# Tuning a minibinder against a cupin domain

The target was an (S)-ureidoglycine aminohydrolase cupin domain-containing protein from the BOP clade of grasses, or possibly one domain of it.

Target sequence: MATEKLGIRVERNPPESRLSELGVRQWPKWGCEKSKFPWTYSAKETCYLLQGKVKVYPDGAGGGEEDFVEIAAGDLVVFPKGMSCTWDVAEVVDKHYKFE

Starting minibinder, 94 residues: GEEEREEIERYFDEMERILEEEADEESDESIRLYERHFRNLRRDFRRMGSRREKRLLLRQFYINFDNLIAESAEARRRYRRFFELLDRILERLR

Predicted starting complex, target first:
Amino acid sequence: MATEKLGIRVERNPPESRLSELGVRQWPKWGCEKSKFPWTYSAKETCYLLQGKVKVYPDGAGGGEEDFVEIAAGDLVVFPKGMSCTWDVAEVVDKHYKFE
Amino acid sequence: GEEEREEIERYFDEMERILEEEADEESDESIRLYERHFRNLRRDFRRMGSRREKRLLLRQFYINFDNLIAESAEARRRYRRFFELLDRILERLR
């Protein structure tokens, strides 16, 4: 089921019927190697990870036990417009994405 | 149409060349990563059917690269031409 943490919505392993309904596999693709970099979402972005393992650290996250959201292969993720964060990429990323 | 597409591709060619040349001399790994991001951007740009999506793609790249170099006067001088070309493409896509 979908959950939301630190403003990031994550739906783990949605069924193929849901991906087809949204048209996910027709969206543009993006990827990167193991790396760590800052990122600001100038538009709301929905993405689906085909491959990867990433810890996303929103800027200014409060002092909970975890200051990050982990996303991985099979996750359908929504990043809100205006979020600044750091991506800490532990495994090579391959994803579909769409601007909302 | 075709003339616009050819001009934008010529701008993209020069922009990629700037990133390749400056990345060889740039020690900042975050900046070097942007050469790969730009190649991804060019691929996605060609596949997008809508000017709106193309503008959003370019604006996202613009904002993130500009933020990355904002505190370095040297980097801002190095990439001035890159951003001038990006601005021209954004104007064409209005």
């Amino acid at each position: 089921m979908a959950t939301e943490k630190l403003g990031i919505r994550v739906e783990r392993n949605p069924p193929e019927s849901r991906l087809s309904e949204l048209g996910v596999r027709q969206w543009p693709k993006w990827g990167c190697e193991k790396s760590k970099f800052p990122w600001t979402y100038s538009a709301k972005e929905t993405c689906y990870l085909l491959q990867g393992k990433v810890k996303v650290y929103p800027d200014g996250a409060g002092g909970g036990e975890e200051d990050f959201v982990e996303i991985a292969a099979g996750d359908l993720v929504v990043f809100p417009k205006g979020m600044s964060c750091t991506w800490d990429v532990a495994e090579v990323v391959d994803k579909h994405y769409k601007f909302e | 149409g075709e003339e616009e597409r050819e001009e934008i591709e010529r701008y993209f060619d020069e922009m990629e060349r700037i990133l390749e040349e400056e990345a060889d001399e740039e020690s900042d790994e975050s900046i070097r990563l942007y050469e790969r991001h730009f190649r991804n951007l060019r691929r996605d740009f060609r596949r997008m059917g809508s000017r709106r999506e193309k503008r959003l793609l370019l604006r996202q790249f613009y904002i993130n690269f500009d933020n990355l170099i904002a505190e370095s006067a040297e980097a801002r001088r190095r990439y001035r031409r890159f951003f001038e070309l990006l601005d021209r493409i954004l104007e064409r896509l209005r």

The site lay mostly on target strands, which offered the aromatic side chains of W30, F37, W39, Y97 and F99, along with backbone groups available for hydrogen bonding. The binder faced them with helices 2 and 3. All structures and outcomes here came from computation, not measurement.

Each candidate was built from, and compared with, the reference: the best design so far, initially the starting one.

## D to Y at position 44, R to Y at 59, L to I at 68

Binder D44, in helix 2, lay against target P28 and Y97 and hydrogen-bonded to the latter. In helix 3, R59 and L68 grazed target S42 and P38, respectively. My read on this trio was a large predicted loss in affinity.

Binder Y59 and I68 packed more closely on those partners, but Y44 left target Y97 for K29 while keeping P28. The lost hydrogen bond may have outweighed the added packing.

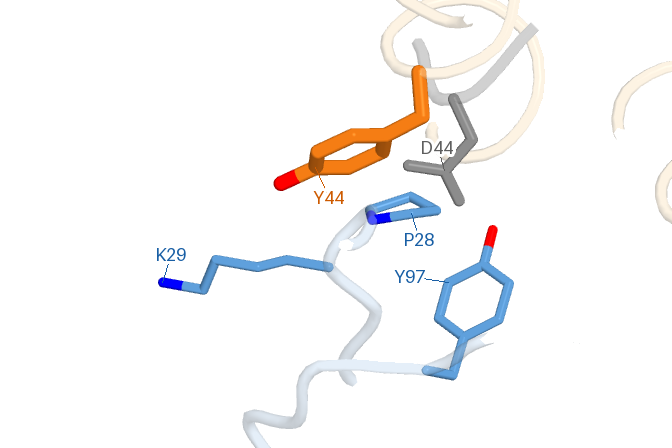
D to Y at binder position 44 near target P28, K29 and Y97, with the old side chain gray, the new one orange and target residues blue. Only one of the repeated predictions is pictured each time, with dashes for its possible hydrogen bonds; the text counts only contacts that most of the models share.

## D to K at position 44, R to K at 52, L to A at 56

Binder D44 bonded to target Y97, while in helix 3, R52 bonded to the target's E100 backbone and L56 rested on its F99. What these substitutions did to predicted binding was weaken it sharply.

No reliable bound arrangement emerged. Reversing a charge and trimming a hydrophobic side chain were both plausible causes.

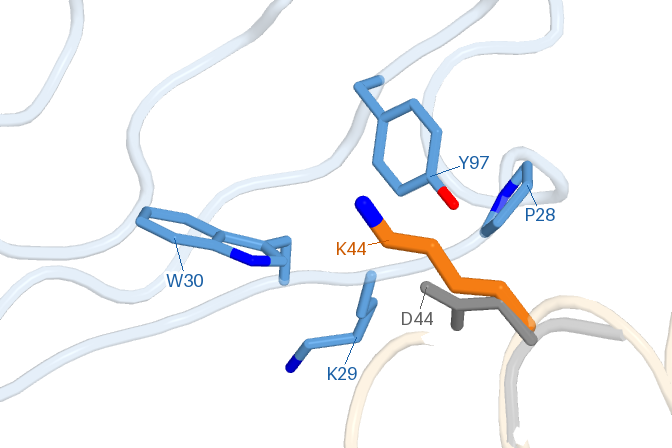
D to K at position 44, overlaid on the earlier pose, with target P28, K29, W30 and Y97.

## Q to F at position 60

Binder Q60, in helix 3, touched target W39 and F99 and bonded to the S42 backbone. As for phenylalanine here, the binder ended up binding far worse in the prediction.

The ring contacted target W39, Y41 and F99 but could not replace the amide's hydrogen bond, and binder M48 lost target P28 and Y97. Its bulk probably disturbed the wider fit, despite the aromatic surroundings.

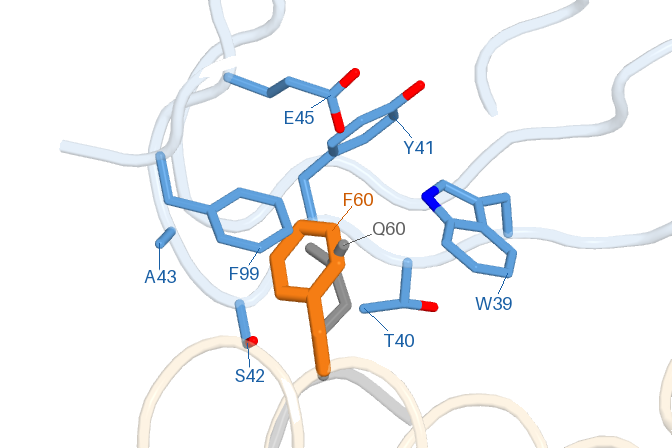
Q to F at position 60, with target W39, Y41, S42 and F99.

## S to D at position 50, Q to H at 60, R to L at 92

Binder S50, in a loop, and R92, in helix 4, had no lasting target contacts, whereas Q60 met target W39, S42 and F99. When these substitutions went in, predicted affinity fell steeply.

The binder could not be placed with confidence. Another ring at position 60 was the likeliest cause, though histidine was not tested alone.

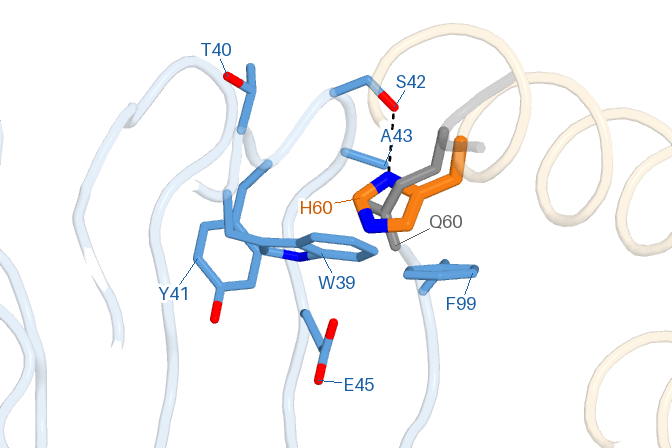
Q to H at position 60, with target W39, S42 and F99.

## N to Y at position 67

Binder N67, in helix 3, only brushed target T40. Tyrosine was expected to weaken binding greatly.

The modelled complex was too uncertain to explain why, although a lightly contacting position may still lack room for a large ring.

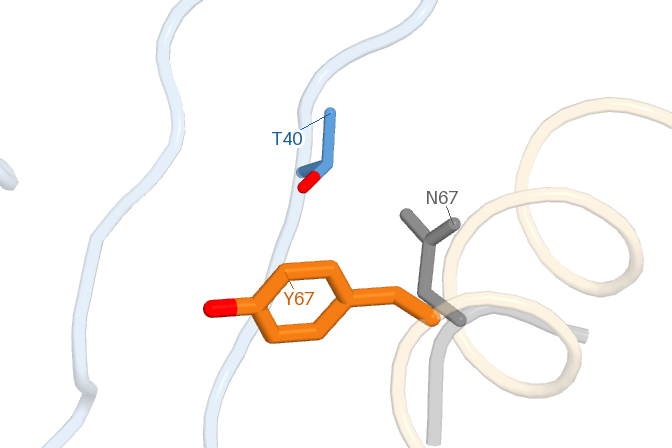
N to Y at position 67, beside target T40.

## Q to W at position 60

Binder Q60 fitted a slender, flexible side chain against target W39 and F99. My read on tryptophan was a large drop in computed affinity.

No dependable pose was found. Together with phenylalanine and histidine, this suggested that rigid rings suited the space poorly.

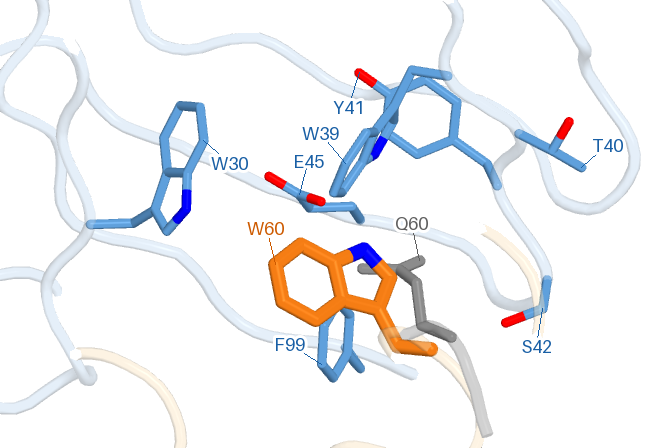
Q to W at position 60, with target W30, W39, S42 and F99.

## Y to Q at position 34, R to K at 36, L to E at 57

In helix 2, binder Y34 skimmed target P38 and W39, and R36 skimmed target E33. In helix 3, L57 lay on target F99. As for this combination, modelled binding ended up far worse.

Binder Q34 made no stable contact, and K36 stayed peripheral. Binder E57 touched target F99 and bonded to Y97, which binder D44 lost. The new acid may have displaced an existing partner while bringing charge into a hydrophobic patch.

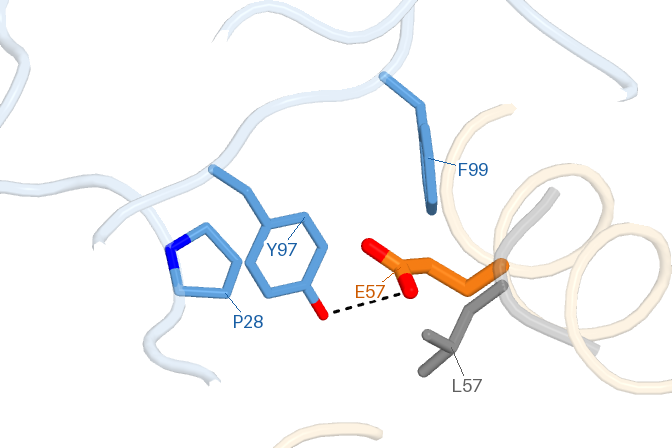
L to E at position 57, with target P28, Y97 and F99.

## M to R at position 48

Binder M48, in the loop between helices 2 and 3, leaned on target P28 and Y97. When arginine went in, predicted affinity fell a long way.

Of those contacts, only target P28 remained. A charged tip probably suited these ring surfaces less well than methionine's nonpolar chain.

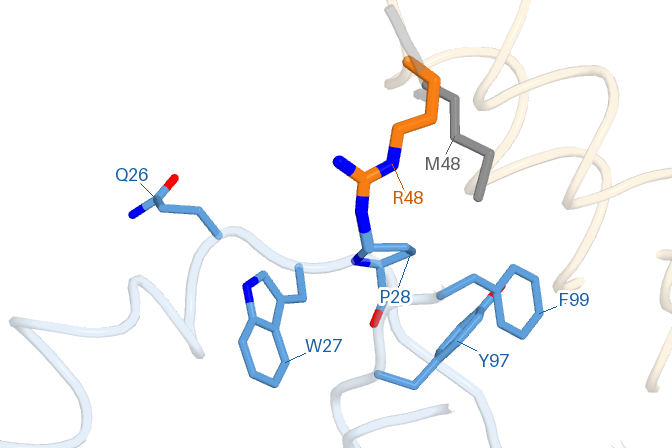
M to R at position 48, with target W27, P28, Y97 and F99.

## E to G at position 53

Binder E53, in helix 3, made only glancing contact with target F99. Glycine was expected to weaken binding severely.

That contact faded, and binder N40, D44 and M48 lost interactions with target G31, Y97 and P28, respectively. Glycine tends to destabilize helices, which could explain effects so far from the substitution.

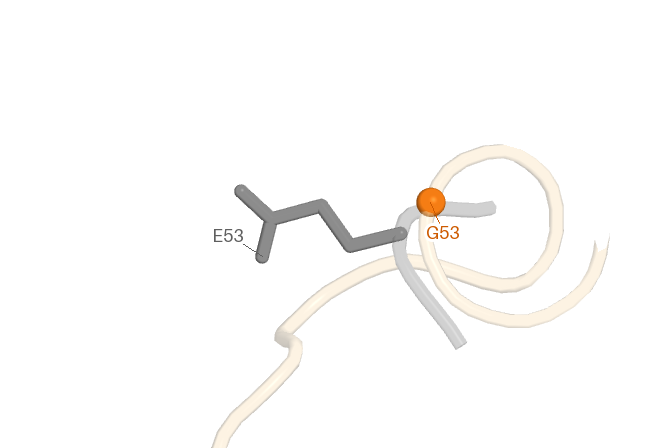
E to G at position 53, with no target residue near enough to draw.

## L to V at position 57

Binder L57 sat against target F99. My read on valine was a plain loss in predicted affinity.

Valine still reached target F99, but binder D44 and M48 both lost target Y97, while contacts formed with target W30, W39 and T40. The shorter, beta-branched side chain may have shifted how the helices sat.

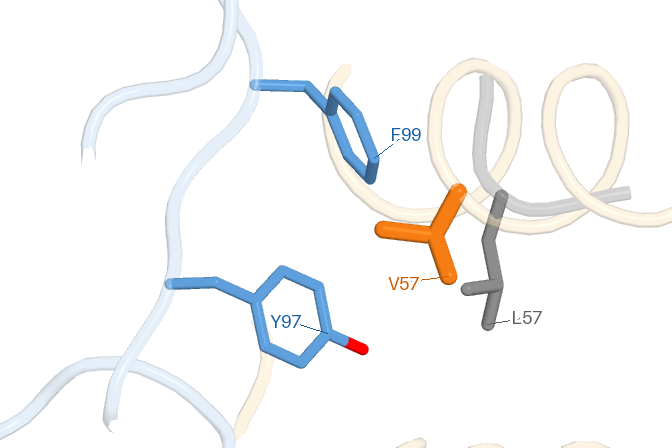
L to V at position 57, with target Y97 and F99.

## N to Y at position 64

Binder N64, in helix 3, touched target W39 and T40 and bonded to the T40 backbone. What tyrosine did to modelled binding was weaken it drastically.

The binder's placement became uncertain. A compact amide can pair with a strand's backbone at close range, where tyrosine probably could not fit.

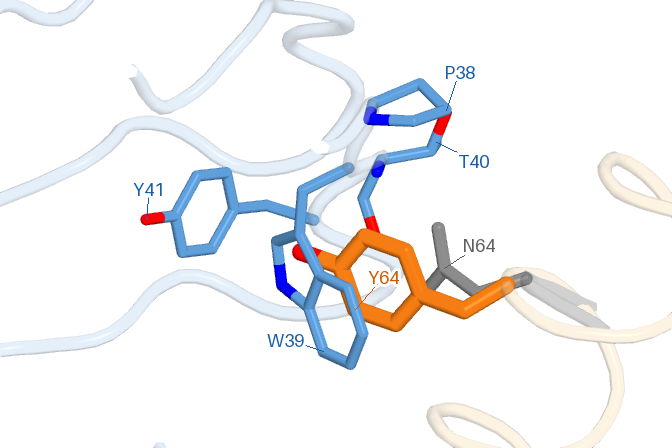
N to Y at position 64, overlaid on the earlier pose, with target P38, W39, T40 and Y41.

## N to I at position 40

Binder N40, in helix 2, lay on target W30 and bonded to the G31 backbone. As for isoleucine, the binder ended up binding far better in the prediction, and this candidate became the reference.

Isoleucine kept the contact with target W30 but gave up the hydrogen bond. Binder M48 and N64 also lost packing on target Y97 and T40, respectively. A nonpolar side chain probably covered tryptophan's broad ring well enough to outweigh these losses, without the cost of stripping water from an amide.

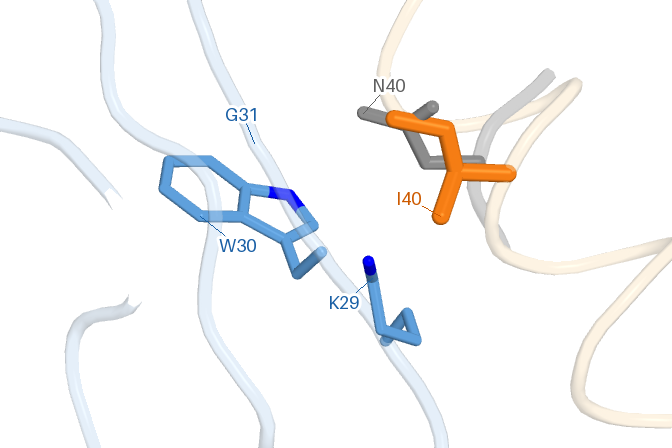
N to I at position 40, with target K29, W30 and G31.

## L to I at position 33, R to K at 52, I to Q at 63

Binder L33, in helix 2, touched target F37. In helix 3, R52 bonded to the target's E100 backbone, and I63 grazed its T40 and S42. When all three were replaced, computed affinity fell sharply.

Binder I33 added target S35, but K52 lost steady contact and Q63 only brushed target S42. Lysine's shorter reach may have mattered, although the effects could not be separated.

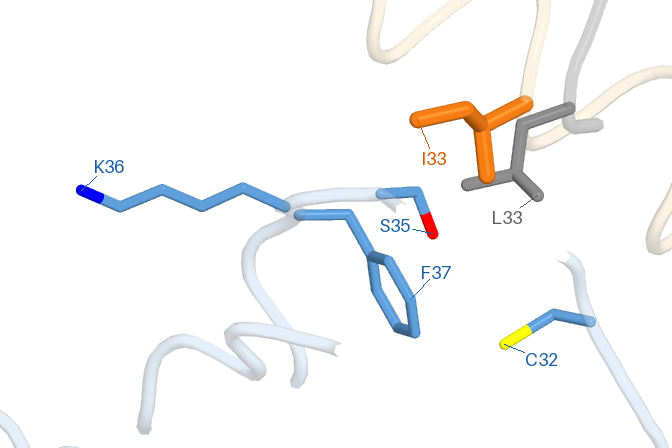
L to I at position 33, with target C32, S35, K36 and F37.

## E to D at position 26, H to F at 37, E to Q at 53

Binder E26, in a loop, had no regular target partner. In helix 2, H37 touched and hydrogen-bonded to target W30, while in helix 3, E53 grazed target F99. The set was expected to improve binding, and all three substitutions joined I40 in the new reference.

Binder F37 nestled among target W30, F37 and W39. Binder Q53 packed against target F99 and bonded to its backbone, while D26 stayed out of contact. Binder Y34 also gained a bond to the target's P38 backbone. Aromatic packing, the neutral amide or both could explain the gain.

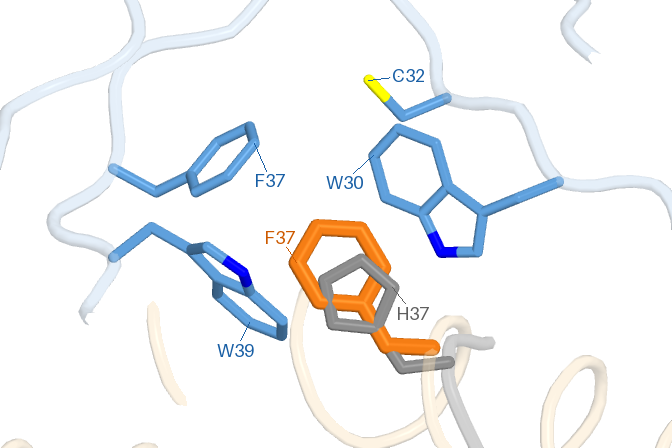
H to F at binder position 37, with target W30, C32, F37 and W39.

## L to G at position 56

Binder L56 covered target A43 and F99. Glycine was expected to weaken binding.

It scarcely reached target F99, and binder Q53 lost its backbone bond there. New hydrogen bonds from binder Q60 to target S42 apparently could not offset the missing hydrophobic surface and a possibly looser helix.

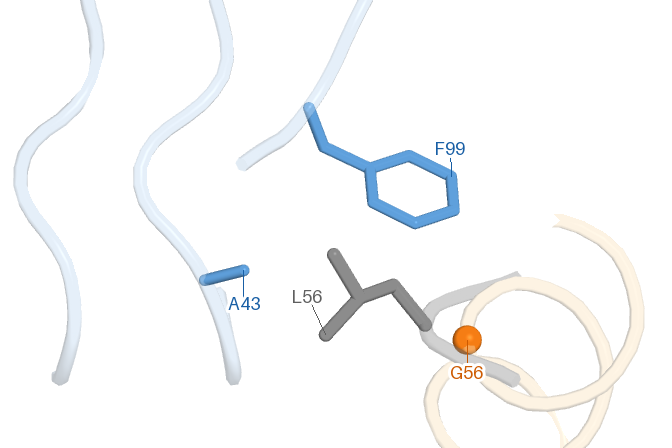
L to G at position 56, with target A43 and F99.

## N to W at position 64

Binder N64 still lay against target W39 and T40, bonded to the latter's backbone. My read on tryptophan was a large loss in predicted affinity.

As with tyrosine, no convincing pose emerged, suggesting again that the small amide was hard to replace.

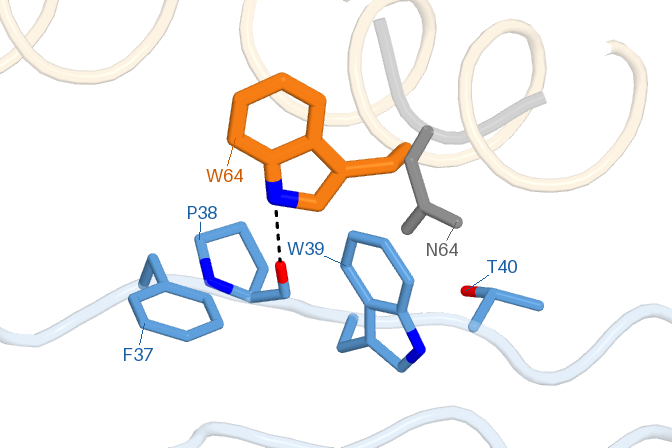
N to W at position 64, with target F37, P38, W39 and T40.

## Y to L at position 34, D to N at 44, R to E at 59

Binder Y34 bonded to the target's P38 backbone and touched its W39. Binder D44 held target P28 and Y97, and binder R59 grazed target S42. What these substitutions did to computed binding was weaken it greatly.

Binder L34 lost steady contact, N44 moved to target W30, and E59 remained marginal. Binder F37 also lost target W30. Removing two hydrogen-bonding anchors may have let the binder slide.

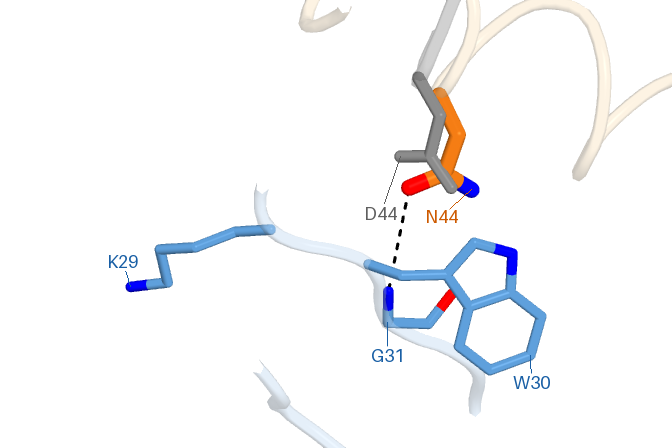
D to N at position 44, with the earlier binder overlaid on the new pose, beside target K29, W30 and G31.

## N to H at position 64

Binder N64 paired its amide with the target's T40 backbone. As for histidine, predicted binding ended up far worse.

The bound position was again unclear. Histidine can form hydrogen bonds, so size and geometry probably mattered as well as polarity.

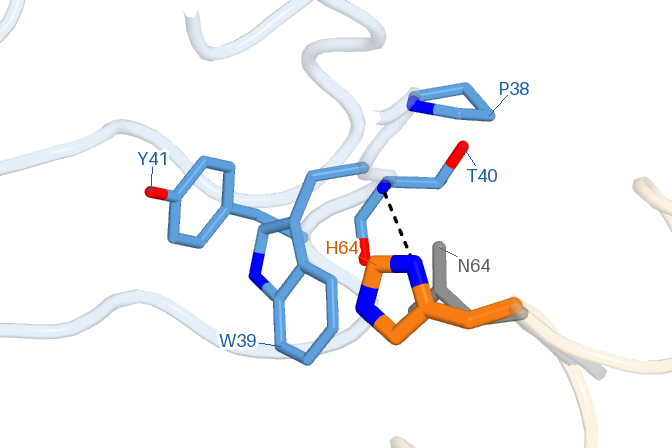
N to H at position 64, with target P38, W39, T40 and Y41.

## The resulting design and the target's preferences

The best design carried E to D at position 26, H to F at 37, N to I at 40 and E to Q at 53. It was predicted to bind far better than the start, with a confidently modelled interface.

Final sequence: GEEEREEIERYFDEMERILEEEADEDSDESIRLYERFFRILRRDFRRMGSRRQKRLLLRQFYINFDNLIAESAEARRRYRRFFELLDRILERLR

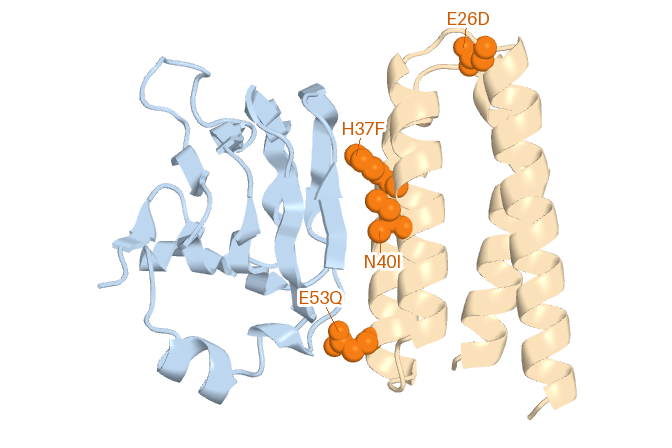
The whole final complex, with the target pale blue, the binder pale orange and side chains that differ from the start as orange spheres.

The predictions favored hydrophobic side chains over the target's aromatic surface. Binder I40 on target W30 was the only gain traced to a single substitution. Binder L33, Y34 and F37 extended that packing across target F37 and W39, while binder M48, L56 and L57 covered the patch around target Y97 and F99.

They also favored well-placed polar groups: amides at binder positions 60 and 64 beside target W39 and, less certainly, binder D44 at target Y97, with binder R52 and Q53 reaching the target's backbone.

The changes they disfavored were rings at binder positions 60, 64 and 67, glycine at 53 or 56, arginine at 48, and a shorter or probably a charged residue at 57. Extra contacts alone were a poor guide, since several candidates gained them while predicted binding fell.